Tuning a nanobody against a molybdate transport regulator

The target is a molybdate transport system regulatory protein from Bacteroidota, or possibly one domain of it. Its site combines a helical face (Ile39, Ser40, Tyr50, Lys51, Trp54, Ser58, Asn61, Asp62), strands (Val69 to Ser71, Ser81) and nearby loops (Ser38, Gln67, His77 to Gly80).

Target sequence: MKKSTVKLKSKLWIEINGIKCFGPGPCTLLELIEETGSISQAAKKMNMSYKKAWEIVSRLNDVTGHQFVLSNTGGEHGGGSHISDKAKEMIRNYQHLQERLQGFLEREEGFIDI

Starting nanobody: QVQLVESGGGLVQAGDSLRLSCAASGRTSGFEAAGWFRQALGKEREFVAVIFSDDDFTYYTDSVKGRFTISRDNAKNTVYLQMNSLKPEDTAVYYCARFSEVAGSGSQIAAFVDYWGQGTQVTVSS

Predicted complex (target, then binder):
Amino acid sequence: MKKSTVKLKSKLWIEINGIKCFGPGPCTLLELIEETGSISQAAKKMNMSYKKAWEIVSRLNDVTGHQFVLSNTGGEHGGGSHISDKAKEMIRNYQHLQERLQGFLEREEGFIDI
Amino acid sequence: QVQLVESGGGLVQAGDSLRLSCAASGRTSGFEAAGWFRQALGKEREFVAVIFSDDDFTYYTDSVKGRFTISRDNAKNTVYLQMNSLKPEDTAVYYCARFSEVAGSGSQIAAFVDYWGQGTQVTVSS
């Protein structure tokens, strides 16, 4: 008899004062803003509207009291953006928690015996 | 290399309407948003309204919602602020703005402004 392969999957998000504000989408958006230097390019890469990207950042700022995305300065093409140190910290913490959670789930996969 | 010129300000009575215009010259592309701010005598400049290029969505400060409408005419490179039901509290110098990028809301938006206009006075008498 073939034995089934069991994989445990999870979704992790952060709520602050009962408001969902951080998860896979916001994390990827911030990483892409850091990589590209542009909110517009990051949103395009995710097939996300600019309005949605703006709403994600605005919610993070409002709920946490910190600015997650900052304006670049200088140059004739000085438009564009980068992420703040608070945003980098949140990304690191979220990804670290995801790794630990996935490790736990992998150790527990034998619990589901099918 | 971008010049913004506001027009349409003036003295009006409470309850009146007024339309501000902001024409851009020079570079007319590469902006994700355009907006309006205002500064009353002795106060800090405050956000009024923004319109985004991507899908024309708009965002307003609470005190003007339902009374003010931001719009644009891309053929004329012009942004408008239709101000209805004006109140004495709306008295201020109104500045238009252009943004290559914008994030955040409320007071956070000002940090993203790339170009400011010179301002147009709106005075609302009671």

Numbering runs sequentially along each chain and follows no antibody scheme. All structures and outcomes here are computed predictions, not measurements. Each round is compared with the parent, meaning the best design so far, and every substitution is in the binder.

1. Glu101, in CDR3, hydrogen-bonds to the target's Ser38 and Ser81 and to the backbone of Ile39 and Ser40, and lies against Ser38, Ile39 and Gly80. What happens to binding with Glu101→Gln? Result: Binding probably deteriorates, and the parent stays. The variant cannot be placed reliably on the target. Glutamine has nearly the same shape, so the likely loss is the charged carboxylate, which suits a cluster of hydroxyl and backbone NH donors.

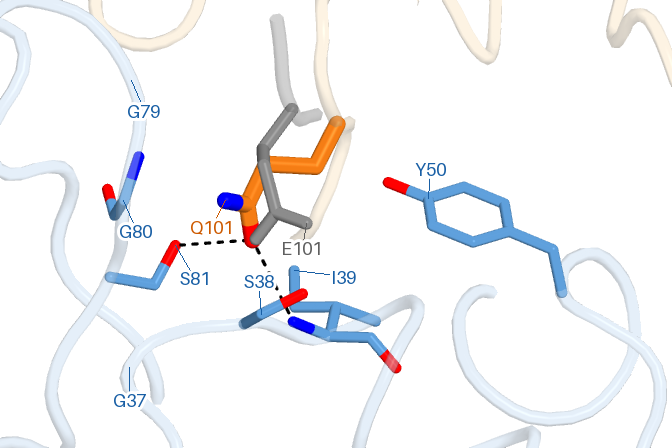
Glu101→Gln near Ser38, Ile39 and Ser81, with the old side chain gray, the new one orange and target residues blue. The close-ups each come from a single predicted structure, whose polar contacts are dashed; the text counts only contacts that most of the models share.

2. Ala111, in CDR3, grazes the target's Ser71. Is Ala111→Thr harmful or helpful? Result: Neither, apparently; predicted binding is about level, and alanine stays. Threonine brushes the target's Gln67 and Ser71, suggesting an edge position with room for a slightly larger side chain but little to offer it.

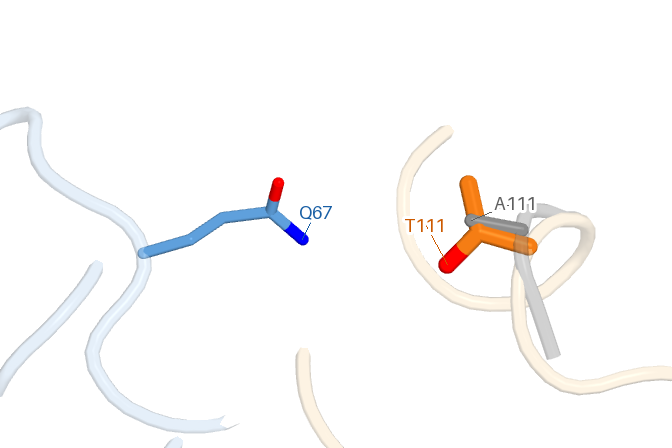
Ala111→Thr beside the target's Gln67.

3. Gln108, in CDR3, rests against the target's Asn61 and hydrogen-bonds to it. Does Gln108→Glu make this a weaker binder? Result: Not weaker; it is predicted to be stronger, and becomes the parent. Glutamate keeps the bond to Asn61 and now leans on Gln67, while the binder's Gly104 loses a backbone hydrogen bond to the target's Ser58. A carboxylate may be a better partner for the asparagine amide, though the contacts alone do not settle this.

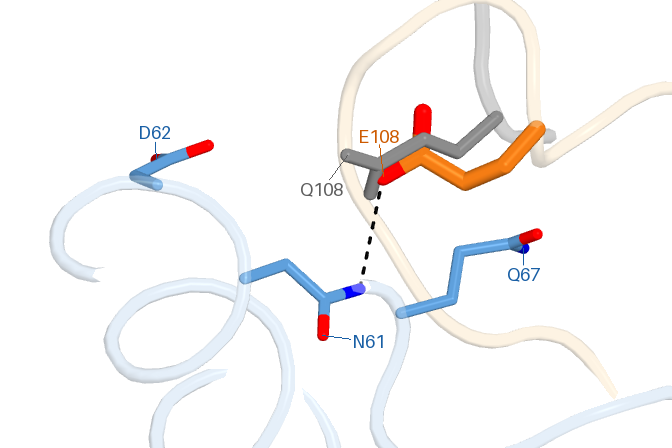
Gln108→Glu among the target's Asn61, Asp62 and Gln67.

4. Phe112, in CDR3, lies across the target strand formed by Val69, Leu70 and Ser71. With Phe112→Trp, would you call the binder stronger or weaker? Result: Much weaker, by prediction, so phenylalanine stays. No dependable binding arrangement emerges. The larger indole may be hard to fit against the strand without disturbing the rest of the loop.

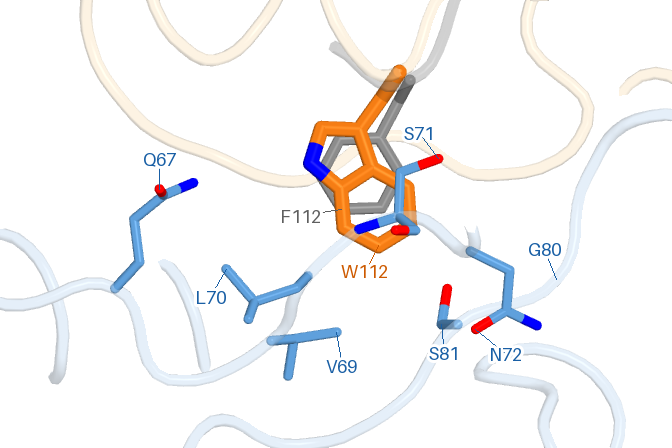
Phe112→Trp near Val69, Leu70 and Ser71, with the variant overlaid on the parent's pose.

5. Glu108 hydrogen-bonds to the target's Asn61 and leans on Gln67. True or false: relative to the parent, Glu108→Tyr would favor binding. Result: False; it is predicted to disfavor binding, and is dropped. Tyrosine still meets Gln67 but gives up the bond to Asn61, which both glutamine and glutamate make. The binder's Asp54 gains a hydrogen bond to the backbone of the target's Tyr50, apparently too little to compensate.

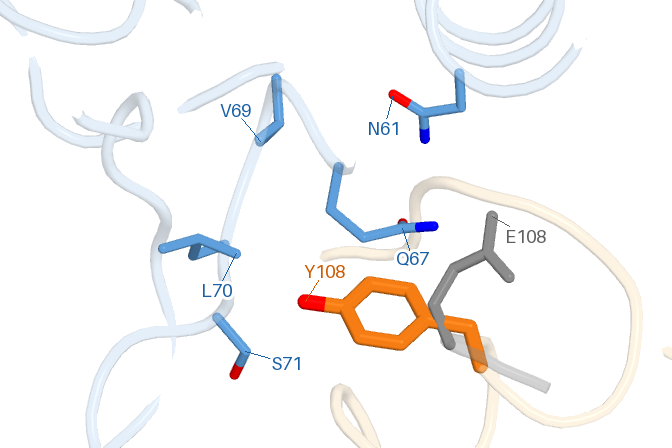
Glu108→Tyr near the target's Asn61 and Gln67.

6. Phe57, in CDR2, sits against the target's Lys51 and Trp54. What would you expect Phe57→Trp to do to binding strength, if anything? Result: Probably weaken it greatly, so the parent stands. The model finds no convincing fit for the variant. There may be too little room beside these target side chains for a bigger ring.

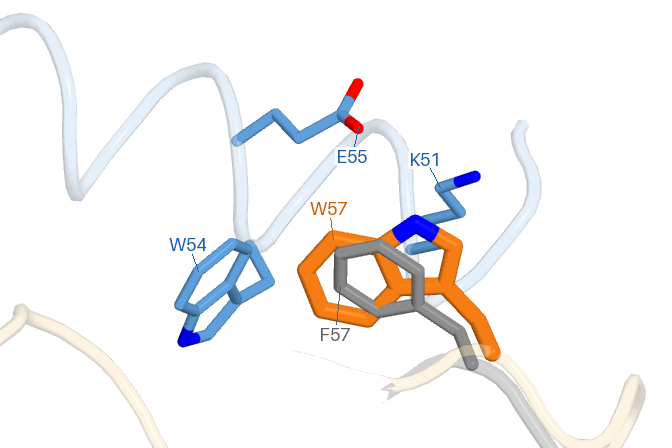
Phe57→Trp beside the target's Lys51, Trp54 and Glu55.

7. Back at Phe112, the ring covers the target's Val69, Leu70 and Ser71. What happens to binding when the binder carries Phe112→Tyr? Result: Binding probably deteriorates, and the substitution is discarded. The nanobody shifts, and tyrosine ends up against the target's Pro24. The binder's Glu101 loses its packing with Ser38 and its bond to the Ser40 backbone, and Val102 no longer presses on the target's Tyr50. The added hydroxyl presumably fits poorly where the plain ring sat.

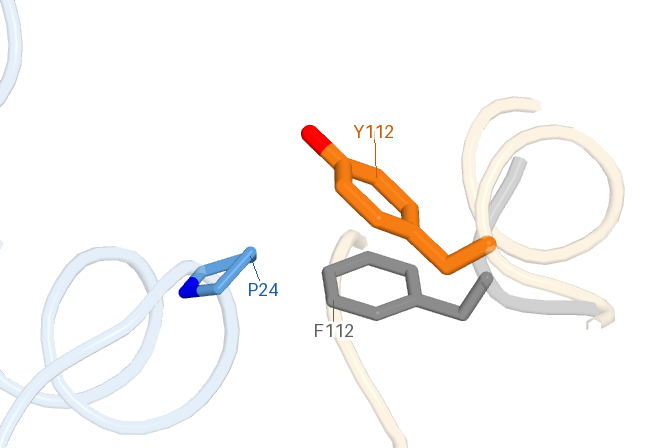
Phe112→Tyr near the target's Pro24, with the parent overlaid on the variant's pose.

8. In CDR3, Ser100 skims the target's Gly79 and Gly80, and Ala103 rests on its Val69. Is the pair Ser100→Thr and Ala103→Val harmful or helpful? Result: Harmful, apparently; predicted binding falls, and neither is kept. Thr100 makes no lasting contact, while Val103 reaches the target's Ile39, Trp54, Val57 and Val69. Gly104 regains its bond to Ser58, but Val102 loses its packing against Tyr50. Filling this hydrophobic hollow may displace the neighboring loop, although either substitution could be responsible.

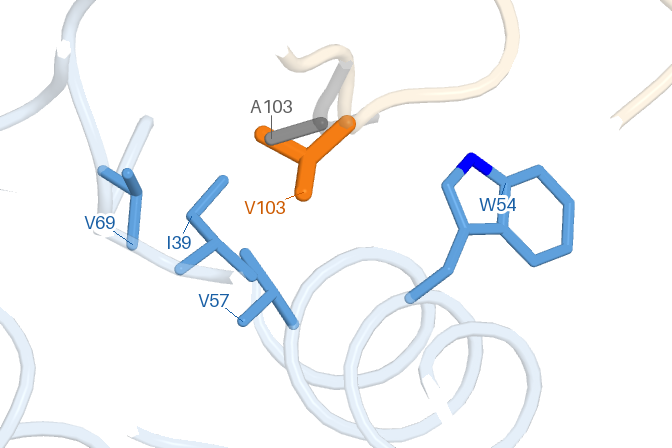
Ala103→Val among the target's Ile39, Trp54, Val57 and Val69.

9. Gly104, in CDR3, hydrogen-bonds through its backbone to the target's Trp54. Can you tell whether Gly104→His weakens the binder? Result: Yes, it is predicted to be far weaker, and glycine stays. The complex becomes uncertain. The loop runs close to the target helix here and may need glycine's small size or its backbone flexibility.

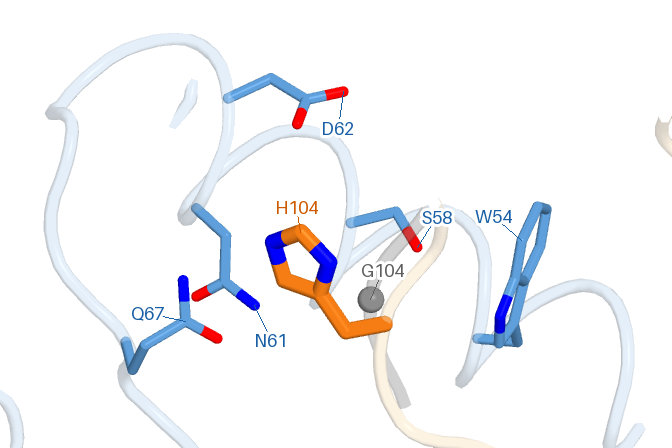
Gly104→His near the target's Trp54, Ser58 and Asn61.

10. Phe52, in CDR2, nestles against the target's Tyr50 and Trp54, while Ser100 skims Gly79 and Gly80. If Phe52→Tyr and Ser100→Thr were made together, would the binder be stronger or weaker? Result: Far weaker in the prediction, so both are dropped. No trustworthy pose is found. A hydroxyl could be awkward among those aromatic rings, but Thr100 also featured in the loss in round 8, and the blame cannot be divided.

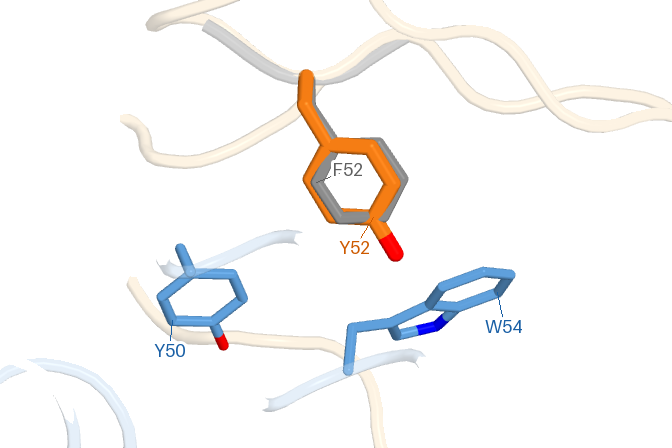
Phe52→Tyr beside Tyr50 and Trp54, with the variant overlaid on the parent's pose.

11. Gly104 contributes its backbone bond to the target's Trp54. True or false: Gly104→Asp would favor binding. Result: False; it is predicted to disfavor binding strongly, and the parent is unchanged. Again the binder has no reliable placement. Since aspartate and histidine differ in size and charge yet fare alike, having a side chain at all may be the difficulty.

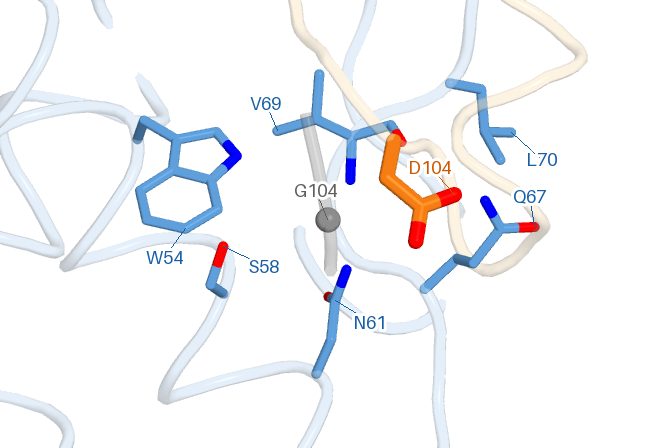
Gly104→Asp near Trp54, Ser58 and Asn61, with the variant overlaid on the parent's pose.

12. Ser100 lightly meets the target's Gly79 and Gly80, and Phe112 covers Val69 to Ser71. What would you expect of Ser100→Arg combined with Phe112→Tyr? Result: Probably much weaker binding, and neither is carried forward. The model cannot settle on a complex. Tyr112 was already unfavorable alone; arginine may add to the damage, but it is not tested by itself.

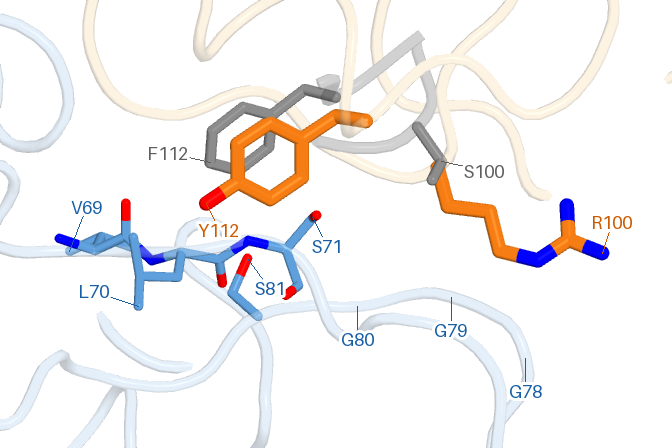
Ser100→Arg and Phe112→Tyr near the target's Val69 to Ser71 and Gly78 to Ser81.

13. Phe57 lies against the target's Lys51 and Trp54. What happens to binding with Phe57→Lys? Result: Binding probably deteriorates sharply, so the parent is retained. With no credible pose to inspect, one can only infer that a long, positive side chain is unwelcome beside the positive Lys51.

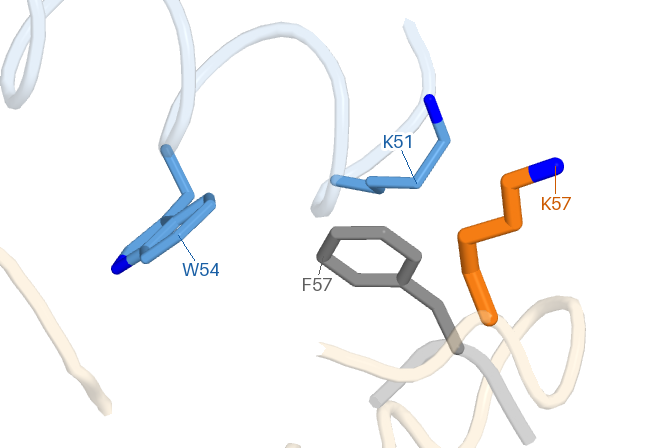
Phe57→Lys beside the target's Lys51 and Trp54.

14. Ser105, in CDR3, hydrogen-bonds to the target's Asp62. Is Ser105→Arg harmful or helpful? Result: Helpful, apparently; predicted binding improves, and this variant becomes the parent. Arginine forms a salt bridge with Asp62 and lies along Trp54 and Ser58. Its length probably lets it cover the helix surface while delivering a complementary charge to the aspartate.

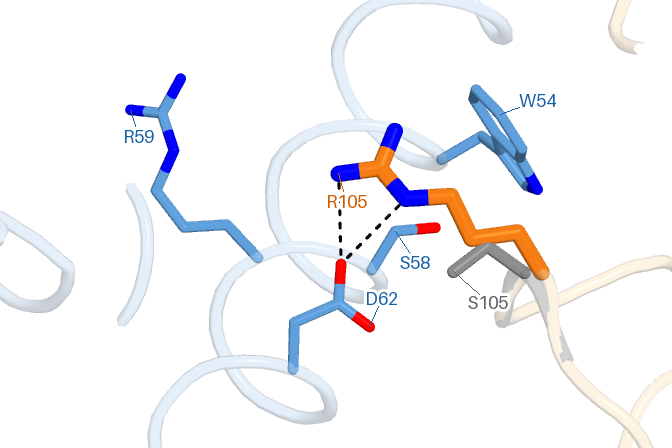
Ser105→Arg with the target's Trp54, Ser58 and Asp62.

15. Ala103 rests on the target's Val69, while Asp114, also in CDR3, has no consistent target contact. Do Ala103→Leu and Asp114→Asn together make a weaker binder? Result: Yes, a far weaker one by prediction, and both are set aside. Leucine reaches the target's Ile39, Trp54, Val57 and Val69, and Asn114 grazes Gly78 and Gly79. As in round 8, Gly104 regains its bond to Ser58 while Val102 loses its packing against Tyr50. The binder's Glu108 also comes close to the like-charged Asp62. The repeated pattern suggests that bulk at 103 moves the loop, though Asn114 may contribute.

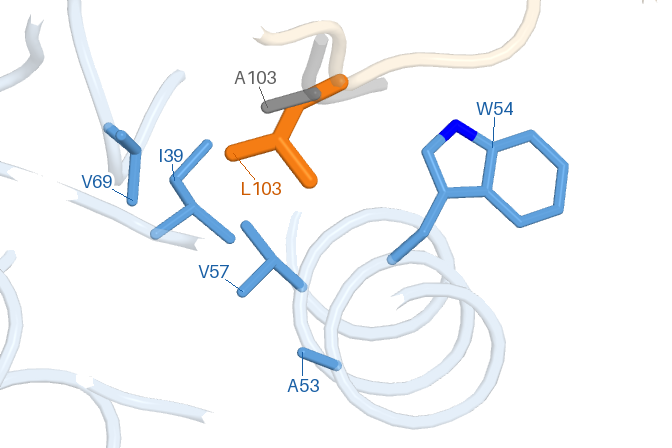
Ala103→Leu among the target's Ile39, Trp54, Val57 and Val69.

16. In the parent that now carries Arg105, Phe112 still spans the target's Val69 to Ser71. Would Phe112→Trp make this binder stronger or weaker? Result: Weaker, according to the model, so phenylalanine remains. This time tryptophan finds a place, keeping the strand contacts and adding the target's Ile39 and Ser81. However, packing is lost between the binder's Glu101 and Gly80, Val102 and Tyr50, and Ala103 and Val69. The big ring seems to gain its contacts at its neighbors' expense.

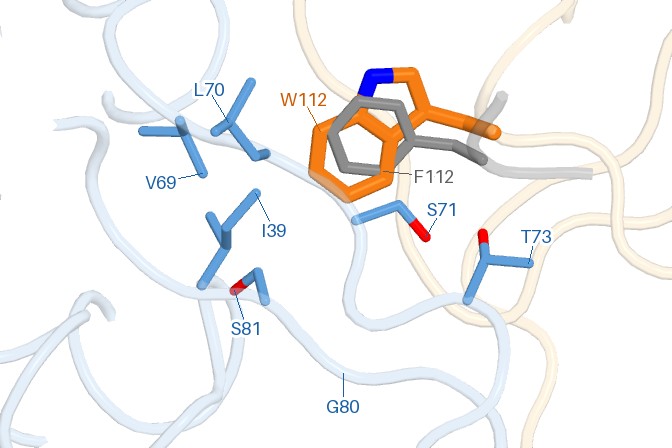
Phe112→Trp among the target's Ile39, Val69, Leu70, Ser71 and Ser81.

17. Consider the same phenyl ring lying on the target's Val69, Leu70 and Ser71. True or false: Phe112→Leu would favor binding. Result: False; predicted binding suffers badly, and the parent holds. The variant has no well-defined pose. Hydrophobicity alone appears insufficient: together with tryptophan and tyrosine, this points to a need for a flat, nonpolar ring of just phenylalanine's size.

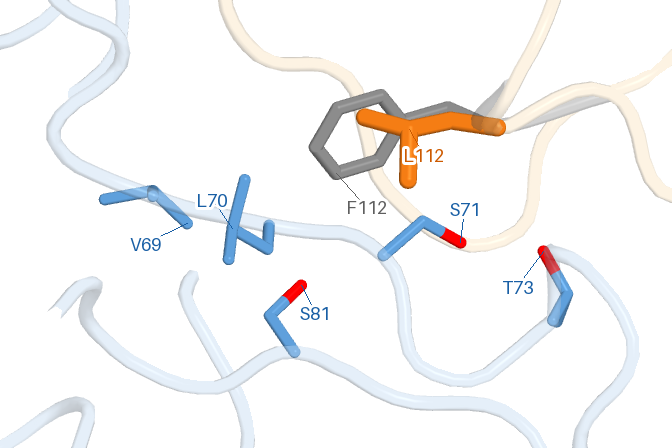
Phe112→Leu near Val69, Leu70 and Ser71, with the variant overlaid on the parent's pose.

18. Phe57 sits against the target's Lys51 and Trp54, and in this parent Ser100 makes no regular contact. What would you expect Phe57→Ser with Ser100→Lys to do to binding, if anything? Result: Probably strengthen it greatly, and both are kept. Ser57 only brushes Lys51, and Lys100 skims the target's His77 to Gly79. The binder's Phe52 now presses on Lys51, its Thr58 backbone bonds to Lys51, and its Asp54 bonds to the Tyr50 backbone, while Ala111 loses a backbone bond to Ser71. A small residue at 57 may let CDR2 settle closer, which would fit the poor showing of tryptophan and lysine there. Neither substitution is tested alone, so the credit belongs to the pair.

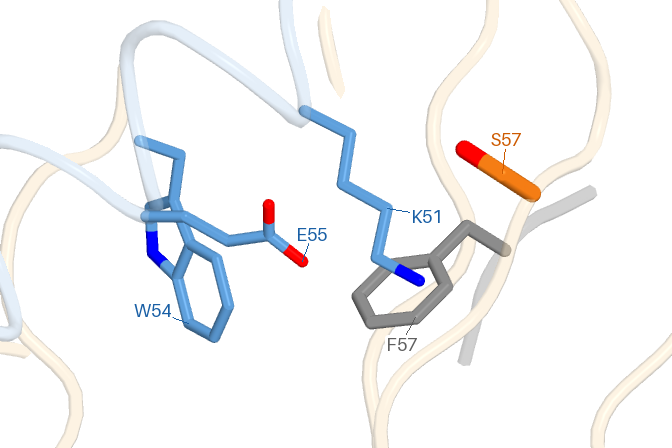
Phe57→Ser beside the target's Lys51, Trp54 and Glu55.

The best design overall carries Phe57→Ser, Ser100→Lys, Ser105→Arg and Gln108→Glu. It is predicted to bind far better than the starting nanobody, with a confidently modelled interface.

Final nanobody: QVQLVESGGGLVQAGDSLRLSCAASGRTSGFEAAGWFRQALGKEREFVAVIFSDDDSTYYTDSVKGRFTISRDNAKNTVYLQMNSLKPEDTAVYYCARFKEVAGRGSEIAAFVDYWGQGTQVTVSS

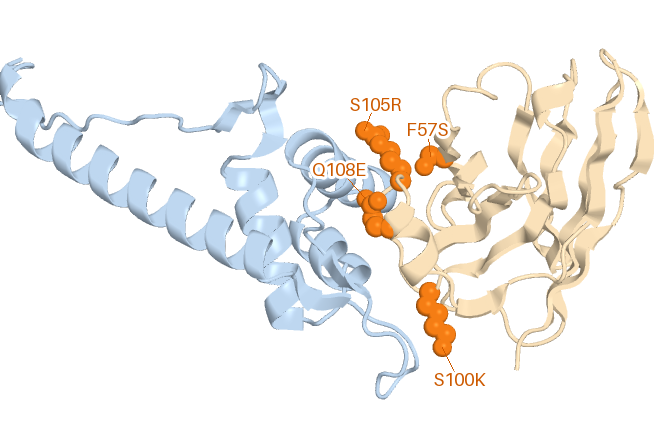
The final complex, with the target pale blue, the binder pale orange and the side chains that differ from the start as orange spheres.

So what does this target want? The predictions favor a binder that gathers around its Tyr50 and Trp54, here using Glu32 in CDR1, Phe52 and Tyr59 in CDR2, and Val102 in CDR3. Of these, only Phe52 is varied, and only in a pair. Elsewhere in CDR3 they favor a carboxylate at 101 for the donors of the target's Ser38 to Ser40 and Ser81, glycine at 104 against Trp54, and phenylalanine at 112 on the Val69 strand. They also favor arginine at 105 to pair with Asp62, and glutamate at 108 to bond with Asn61, even though it ends up near Asp62. Serine at 57 and lysine at 100 are favored as a combination.

The predictions argue against neutralizing Glu101, adding a side chain at 104, placing tyrosine at 108, putting tryptophan or lysine at 57, or trading Phe112 for tryptophan, tyrosine or leucine. Alanine looks the safer choice at 103, although larger residues are tried only alongside other substitutions. On this surface, a side chain that touches more of the target can still lower predicted binding, apparently by pulling its neighbors out of place.